# Changing a nanobody against ferrous iron transport protein A

The surface covered by this nanobody was made of strands, loops and adjoining helices, with a largely hydrophobic middle and polar or charged residues around it. It belonged to ferrous iron transport protein A from a Candidatus Woesearchaeota archaeon, and the sequence used may be one domain of that protein.

Target: MLLSDTTSSEKVKLVEIKDRSLKIHLLKLGIQEGDVVTISHKVSHGPFILQHKSQEIALGSKNLSQIEVRHYSN

Starting nanobody: QVQLVESGGGLVQVGGSLRLSCVVSGSFSDNSGMGWYRQAPGKRREMVADIYYFFEEDYAGSVKGRFTISRDNAKKTSYLQMNNVKPEDTGVYYCRLFGRDEYWGQGTQVTVSS

Predicted structure:
């Protein structure tokens, strides 16, 4: 499923980052395919907050549609 | 502690241009989203523009093609370039910073006159 399809706080595994430039930018922050991240939706309609370790990143819906995820269970 | 200070508001003629600035003081992350909202008298505060990590931009339909949001992370600043302004653009413009927490500026008045 796409990251943009999530609507509540949940842990997901990053399966694929489809946009190459976005992939490179996230890699500079230490975030890559295979990582487990937490999605936080702090405001209605709009950006999601991607949490990875101590980092929090505000992503818009178009960037979220470039990221495939799956639910992560412990 | 995070504080947001808007500037650049004022009186502008219909069809004119104005540039708003918002400087963030305190903790700032390049990963945060920044945005501009506005409120006319008697109306609810509405989204005007947001800019995210990786510089994705989003605009209200009423301002598309006329307003442009941008950011300069080195200066901890977001900008709203308002072109071809209309009377309905009159209102108080608020800067917003959003990440783990959400912060608002105190607002700057924009008045469009004929």
């Amino acid at each position: 499923m796409l990251l943009s399809d999530t609507t509540s706080s949940e842990k997901v595994k990053l399966v694929e980052i489809k946009d190459r430039s976005l992939k490179i930018h996230l890699l500079k922050l230490g975030i890559q395919e295979g990582d487990v991240v937490t999605i936080s939706h702090k405001v209605s309609h709009g950006p999601f907050i991607l949490q990875h370790k101590s980092q929090e990143i505000a992503l818009g819906s178009k960037n979220l549609s470039q990221i495939e995820v799956r639910h992560y269970s412990n | 502690q995070v504080q947001l200070v808007e500037s650049g508001g004022g009186l502008v003629q219909v069809g004119g241009s104005l540039r708003l600035s918002c400087v963030v003081s305190g903790s700032f992350s390049d990963n945060s989203g920044m945005g501009w909202y506005r409120q006319a008298p008697g109306k609810r505060r509405e989204m005007v523009a947001d800019i995210y990590y990786f510089f994705e931009e989003d605009y209200a339909g009423s301002v598309k093609g006329r307003f442009t949001i941008s950011r300069d992370n080195a200066k901890k600043t977001s900008y709203l370039q308002m072109n071809n302004v209309k009377p309905e653009d009159t209102g108080v413009y608020y800067c917003r910073l959003f990440g783990r927490d959400e912060y608002w500026g105190q607002g700057t008045q924009v008045t469009v006159s004929s």

Nothing was measured in a lab: every structure and every outcome was a computed prediction. Numbering is sequential along each chain and follows no antibody scheme.

At the start, the binder's CDR2 lay across target H25, L29, P47 and the stretch from I57 to N63, while CDR1 and CDR3 reached the strand around target E56 and A58. Each candidate was made from the working design, the best so far, and compared with it. All changes were to the binder.

## 1. R100->N

Binder R100, in CDR3, formed a salt bridge with target E56 and hydrogen bonds through its backbone to target K42 and E56. With asparagine there, the modelled interaction was about as strong as before, so the working design stayed. N100 touched target K42 and hydrogen-bonded to Q51 and E56, perhaps making up for the lost charge pair.

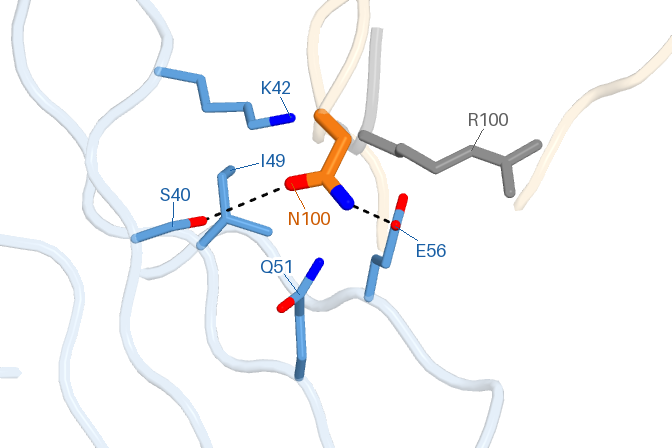
R100->N near target K42, Q51 and E56, with the old side chain gray, the new one orange and target residues blue. Each close-up shows one of several predicted models, with close polar atoms joined by dashes; some don't hold up in repeat predictions, and the text doesn't count them.

## 2. Y52->T

In CDR2, binder Y52 rested against target P47, L59 and G60. Threonine weakened the modelled interaction and was not kept. The candidate had no reliable predicted placement on the target, so its contacts could not be read. A short side chain probably could not cover the surface that the flat ring had.

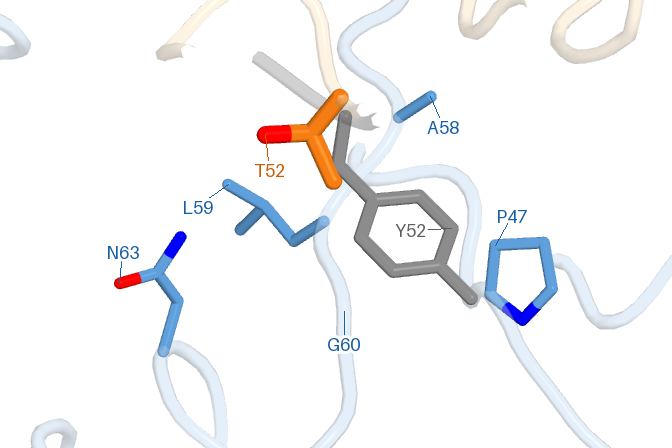
Y52->T laid onto the earlier design's pose, beside target P47, L59 and G60.

## 3. G99->L

Binder G99, in CDR3, only grazed target K42, I49 and E56. The modelled interaction grew stronger with leucine, and this candidate became the working design. L99 lay against target I49, E56, I57 and A58, and its backbone hydrogen-bonded to K42. Binder N31 also gained a hydrogen bond to the backbone of target E56. The leucine likely filled space over the strands that glycine had left empty.

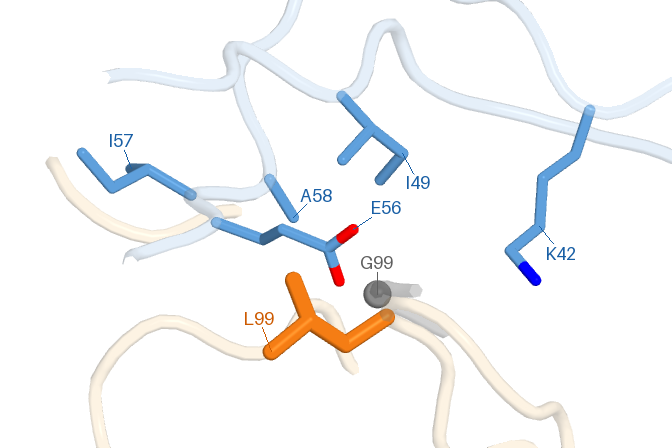
G99->L with target K42, I49, E56, I57 and A58.

## 4. E102->Y

Further along CDR3, binder E102 made only glancing contact with target S44. Tyrosine left the modelled interaction essentially unchanged and was not adopted. Y102 did reach target V43, but a hydrophobic contact at this edge of the site apparently added little.

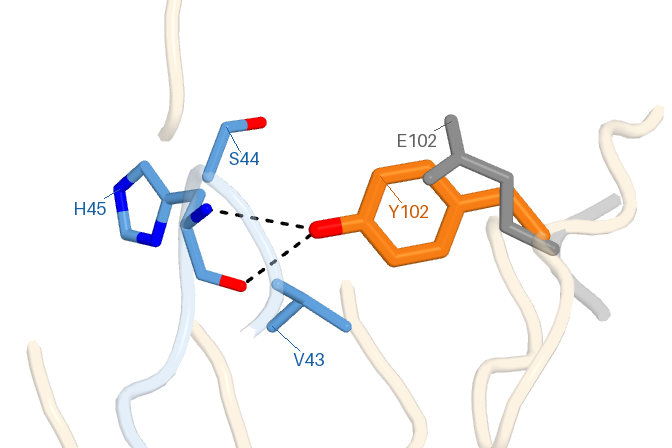
E102->Y beside target V43, S44 and H45.

## 5. R100->E

This change reversed the charge of binder R100, which was salt-bridged to target E56 and bonded through its backbone to target K42. The modelled interaction held about level, and arginine stayed. E100 still touched target E56, now placing like charges close together. That this was tolerated suggested the salt bridge contributed little.

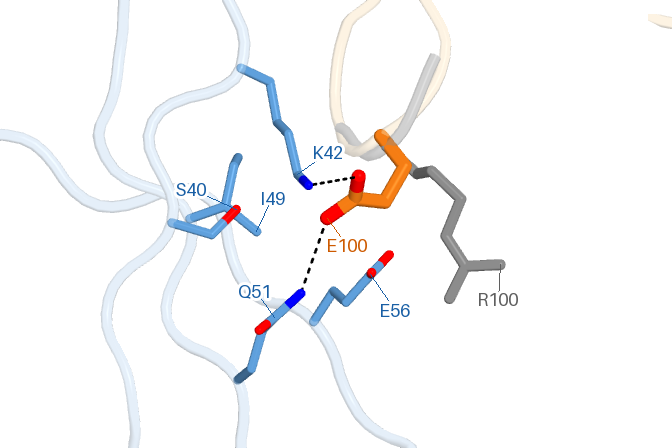
R100->E near target K42, Q51 and E56.

## 6. Y53->W

Binder Y53, in CDR2, touched target L29, I57 and L59, and shared a backbone hydrogen bond with A58. Tryptophan strengthened the modelled interaction and was carried forward. W53 kept those contacts and also met target L22, H25 and L26. Its larger ring system seemed to fill the hydrophobic space between helix and strand more completely.

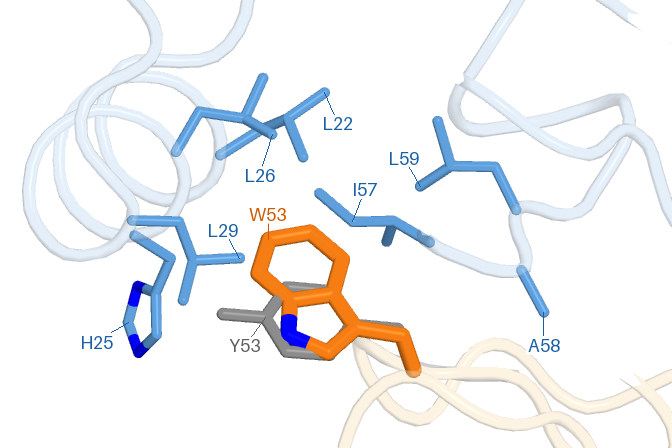
Y53->W among target L22, H25, L26, L29, I57 and L59.

## 7. L99->G

Binder L99, which lay against target E56, I57 and A58, was returned to glycine with W53 now present. The modelled interaction got weaker, so leucine remained. G99 merely brushed target K42, I49 and E56, and binder N31 lost its hydrogen bond to the backbone of target E56. This mirrored candidate 3 and suggested that leucine both covered the strand and helped position CDR1.

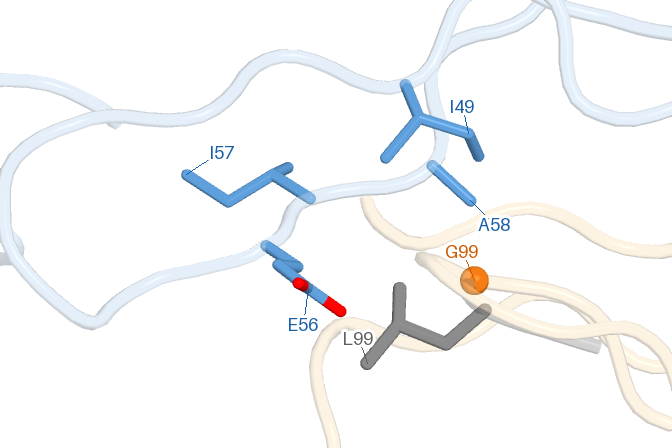
L99->G with target I49, E56, I57 and A58.

## 8. Y52->W

Here the binder's Y52, seated on target P47, L59 and G60, was exchanged for a larger aromatic residue. The result was a much weaker modelled interaction, and tyrosine was retained. W52 touched the same target residues, so the contacts did not explain the loss. Possibly the wider ring fitted poorly so close to the target backbone.

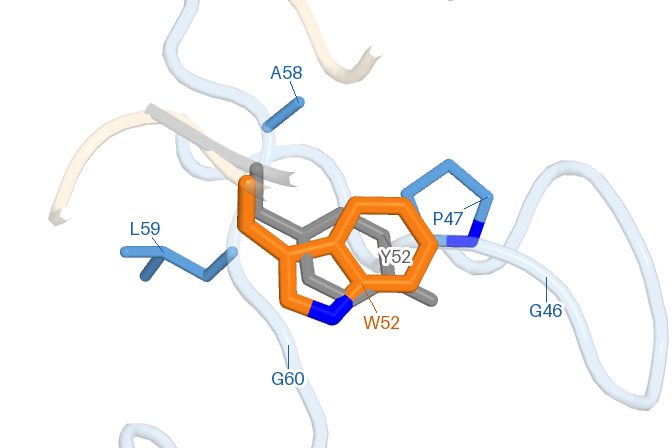
Y52->W against target P47, L59 and G60.

## 9. G33->A

In CDR1, binder G33 scarcely reached target A58. Adding a methyl group made the modelled interaction stronger, and A33 joined the working design. The alanine touched target P47, while binder F98 gained contact with target I49. It may have closed a small gap beside the proline, or steadied the loop by being less flexible than glycine.

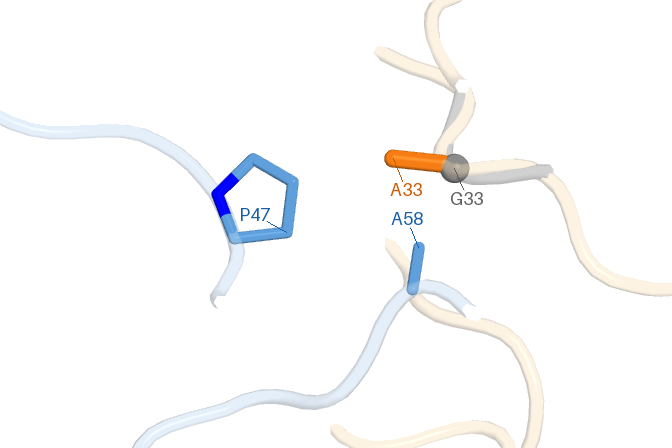
G33->A beside target P47 and A58.

## 10. R100->H

Binder R100, still salt-bridged to target E56, was replaced by histidine. No clear difference appeared in the modelled interaction, and the working design stood. H100 touched target E56 and hydrogen-bonded to it. As with asparagine and glutamate, the result pointed to a position that accepted varied polar side chains.

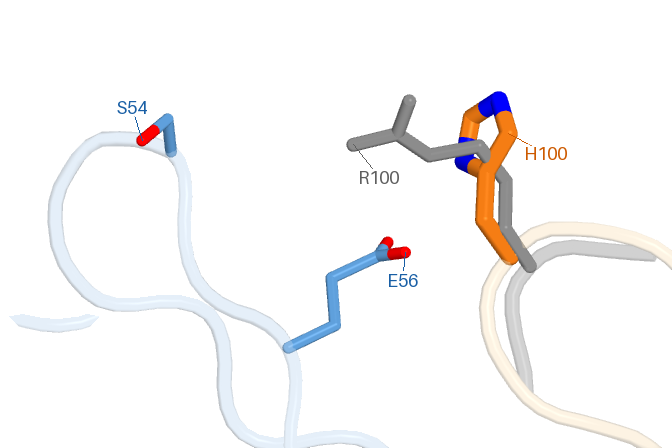
R100->H near target S54 and E56.

## 11. F98->L

The ring of binder F98, in CDR3, contacted target P47 and I49. Leucine gave a modelled interaction of similar strength and was not taken up. L98 kept the contact with target P47 but not with I49, which suggested that the ring's extra reach was dispensable.

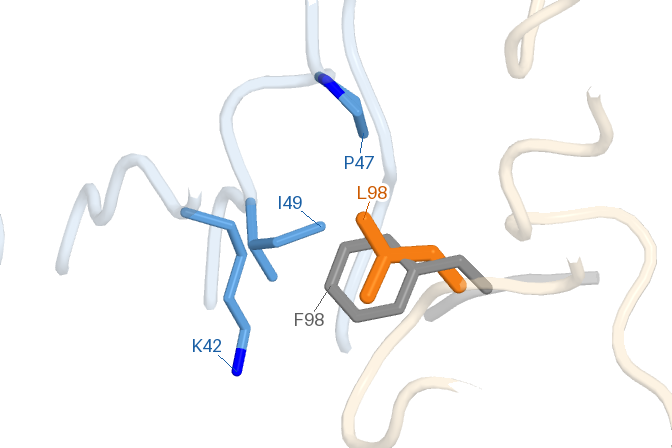
F98->L with target K42, P47 and I49.

## 12. F54->L/F55->D

This candidate changed neighbouring residues in CDR2. Binder F54 lay against target S21, L22 and H25, whereas F55 had no consistent contact with the target. Together the changes strengthened the modelled interaction, and both were carried forward. L54 touched only target H25, and D55 likewise made no lasting contact, so the contacts did not account for the gain. Less aromatic bulk may have suited the loop, but neither change was tried alone and neither could be credited.

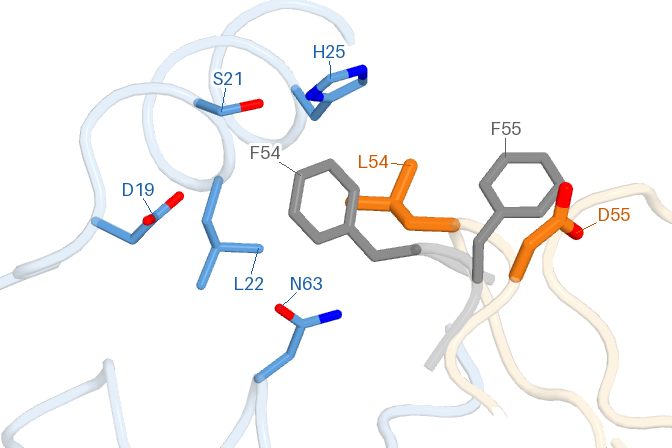
F54->L/F55->D near target S21, L22 and H25.

## 13. W53->I

Binder W53 spanned target L22, H25, L26, L29, I57 and L59, with a backbone hydrogen bond to A58. With isoleucine the modelled interaction became far weaker, and tryptophan stayed. I53 kept the strand contacts and backbone bond but no longer reached the helix. Binder L54 picked up target L22, while binder N31 lost its bond to the backbone of target E56. Taken with candidate 6, this implied that the position needed a large side chain as well as a hydrophobic one.

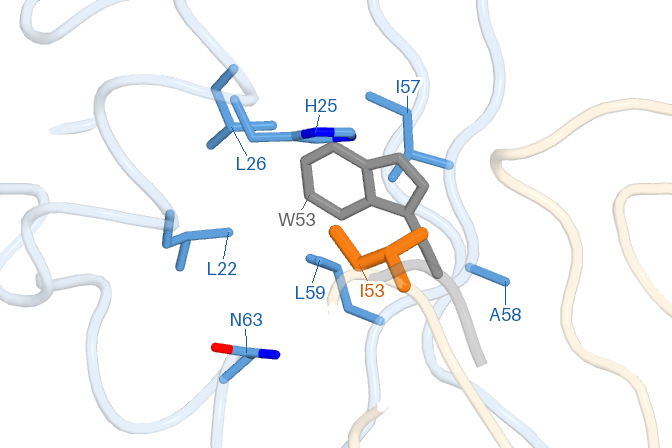
W53->I among target L22, H25, L26, I57 and L59.

## 14. D101->S

Binder D101, in CDR3, had no regular partner on the target. The modelled interaction hardly moved with serine, and the change was set aside. S101 found no partner either. Nearby, binder E102 formed a salt bridge with target K42, while binder R96 came close to that same positive charge. These effects may have cancelled, or both may have been minor.

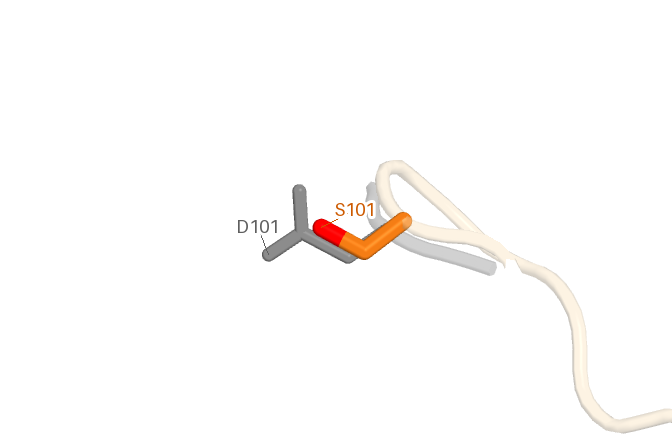
D101->S, with no target residue close enough to be drawn.

## 15. Y52->R

Binder Y52, by now touching target G46 as well as P47, L59 and G60, was changed to arginine. The modelled interaction weakened sharply, and tyrosine was kept. R52 hydrogen-bonded to the backbone of target H45 and touched P47 and G60, but not G46 or L59. Binder R100 gained backbone bonds to target K42 and E56. However, binder E56 lost its hydrogen bonds to target N63, and binder N31 its bond to the backbone of target E56. A flexible, charged side chain was probably a poor substitute for the ring and unsettled its neighbours.

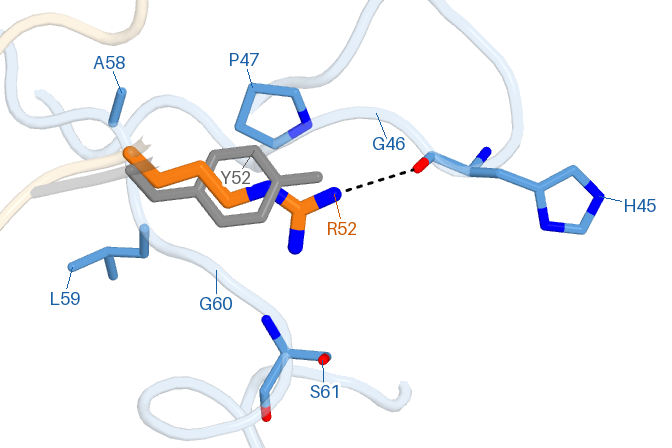
Y52->R beside target H45, G46, P47, L59 and G60.

## 16. N31->I

In CDR1, binder N31 hydrogen-bonded to the backbone of target E56, touched I57 and paired backbone to backbone with A58. Isoleucine produced a weaker modelled interaction and was dropped. I31 kept the I57 and A58 contacts and added target L29, but its side chain could not make a hydrogen bond. Binder L99 also lost contact with target E56, I57 and A58. With candidates 3 and 7, this suggested that N31 and L99 supported each other along the strand.

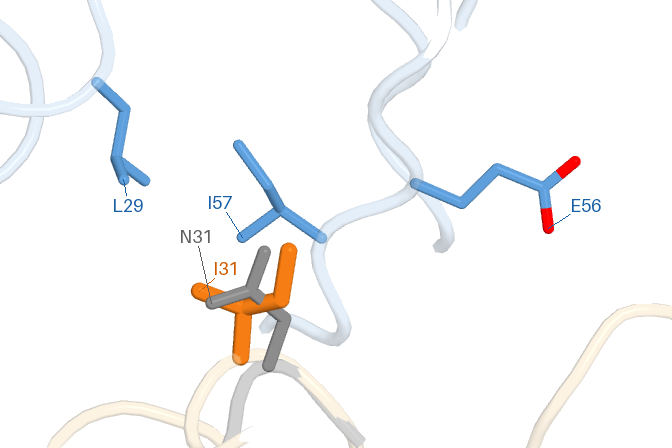
N31->I with target L29, E56 and I57.

## 17. F98->V

Binder F98, at this point touching target K42, P47 and I49, was shortened to valine. The modelled interaction stayed much the same, and so did the working design. V98 touched only target P47. Elsewhere, binder Y37 gained a hydrogen bond to the backbone of target H45, and binder R100 a backbone bond to target K42. As with leucine, a smaller hydrophobic residue next to the proline seemed sufficient.

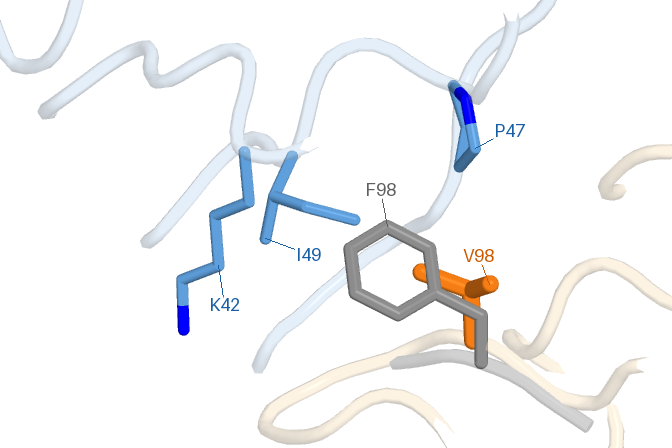
F98->V with target K42, P47 and I49.

## The final design and what the target wants

The best design overall was candidate 12, carrying G33->A/Y53->W/F54->L/F55->D/G99->L. Its modelled interaction was far stronger than that of the starting nanobody, and its interface was predicted with confidence.

Final nanobody: QVQLVESGGGLVQVGGSLRLSCVVSGSFSDNSAMGWYRQAPGKRREMVADIYWLDEEDYAGSVKGRFTISRDNAKKTSYLQMNNVKPEDTGVYYCRLFLRDEYWGQGTQVTVSS

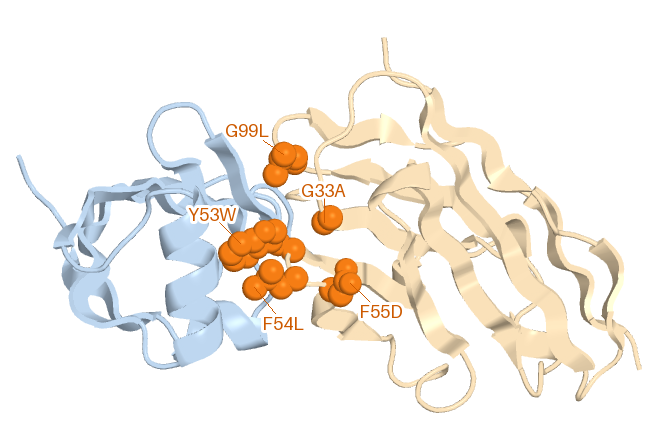
The final complex, with the target pale blue, the binder pale orange and the side chains that differ from the start as orange spheres.

The predictions favored different aromatic residues at adjacent CDR2 positions. Binder position 53 did best with tryptophan, bridging the target's L22 to L29 helix and strand residues I57 and L59. Position 52 did best with tyrosine over target P47, L59 and G60. Beside them, L54 and D55 were favored as a pair. Binder E56 hydrogen-bonded to the backbone of target S61, K62 and N63 in the final model, though it was never varied.

Along the target's E56 to A58 strand, the predictions favored a hydrogen-bonding asparagine at binder position 31 and a space-filling leucine at 99, with a small alanine at 33 against target P47. Binder position 98 accepted smaller hydrophobic residues, and the changes tried at 100, 101 and 102 made little difference, even when they removed a salt bridge.

By these predictions, a binder should avoid glycine at 33 or 99, isoleucine at 31 and, above all, a smaller aliphatic residue at 53 or the loss of tyrosine at 52, where shorter, bulkier and charged replacements all weakened the modelled interaction.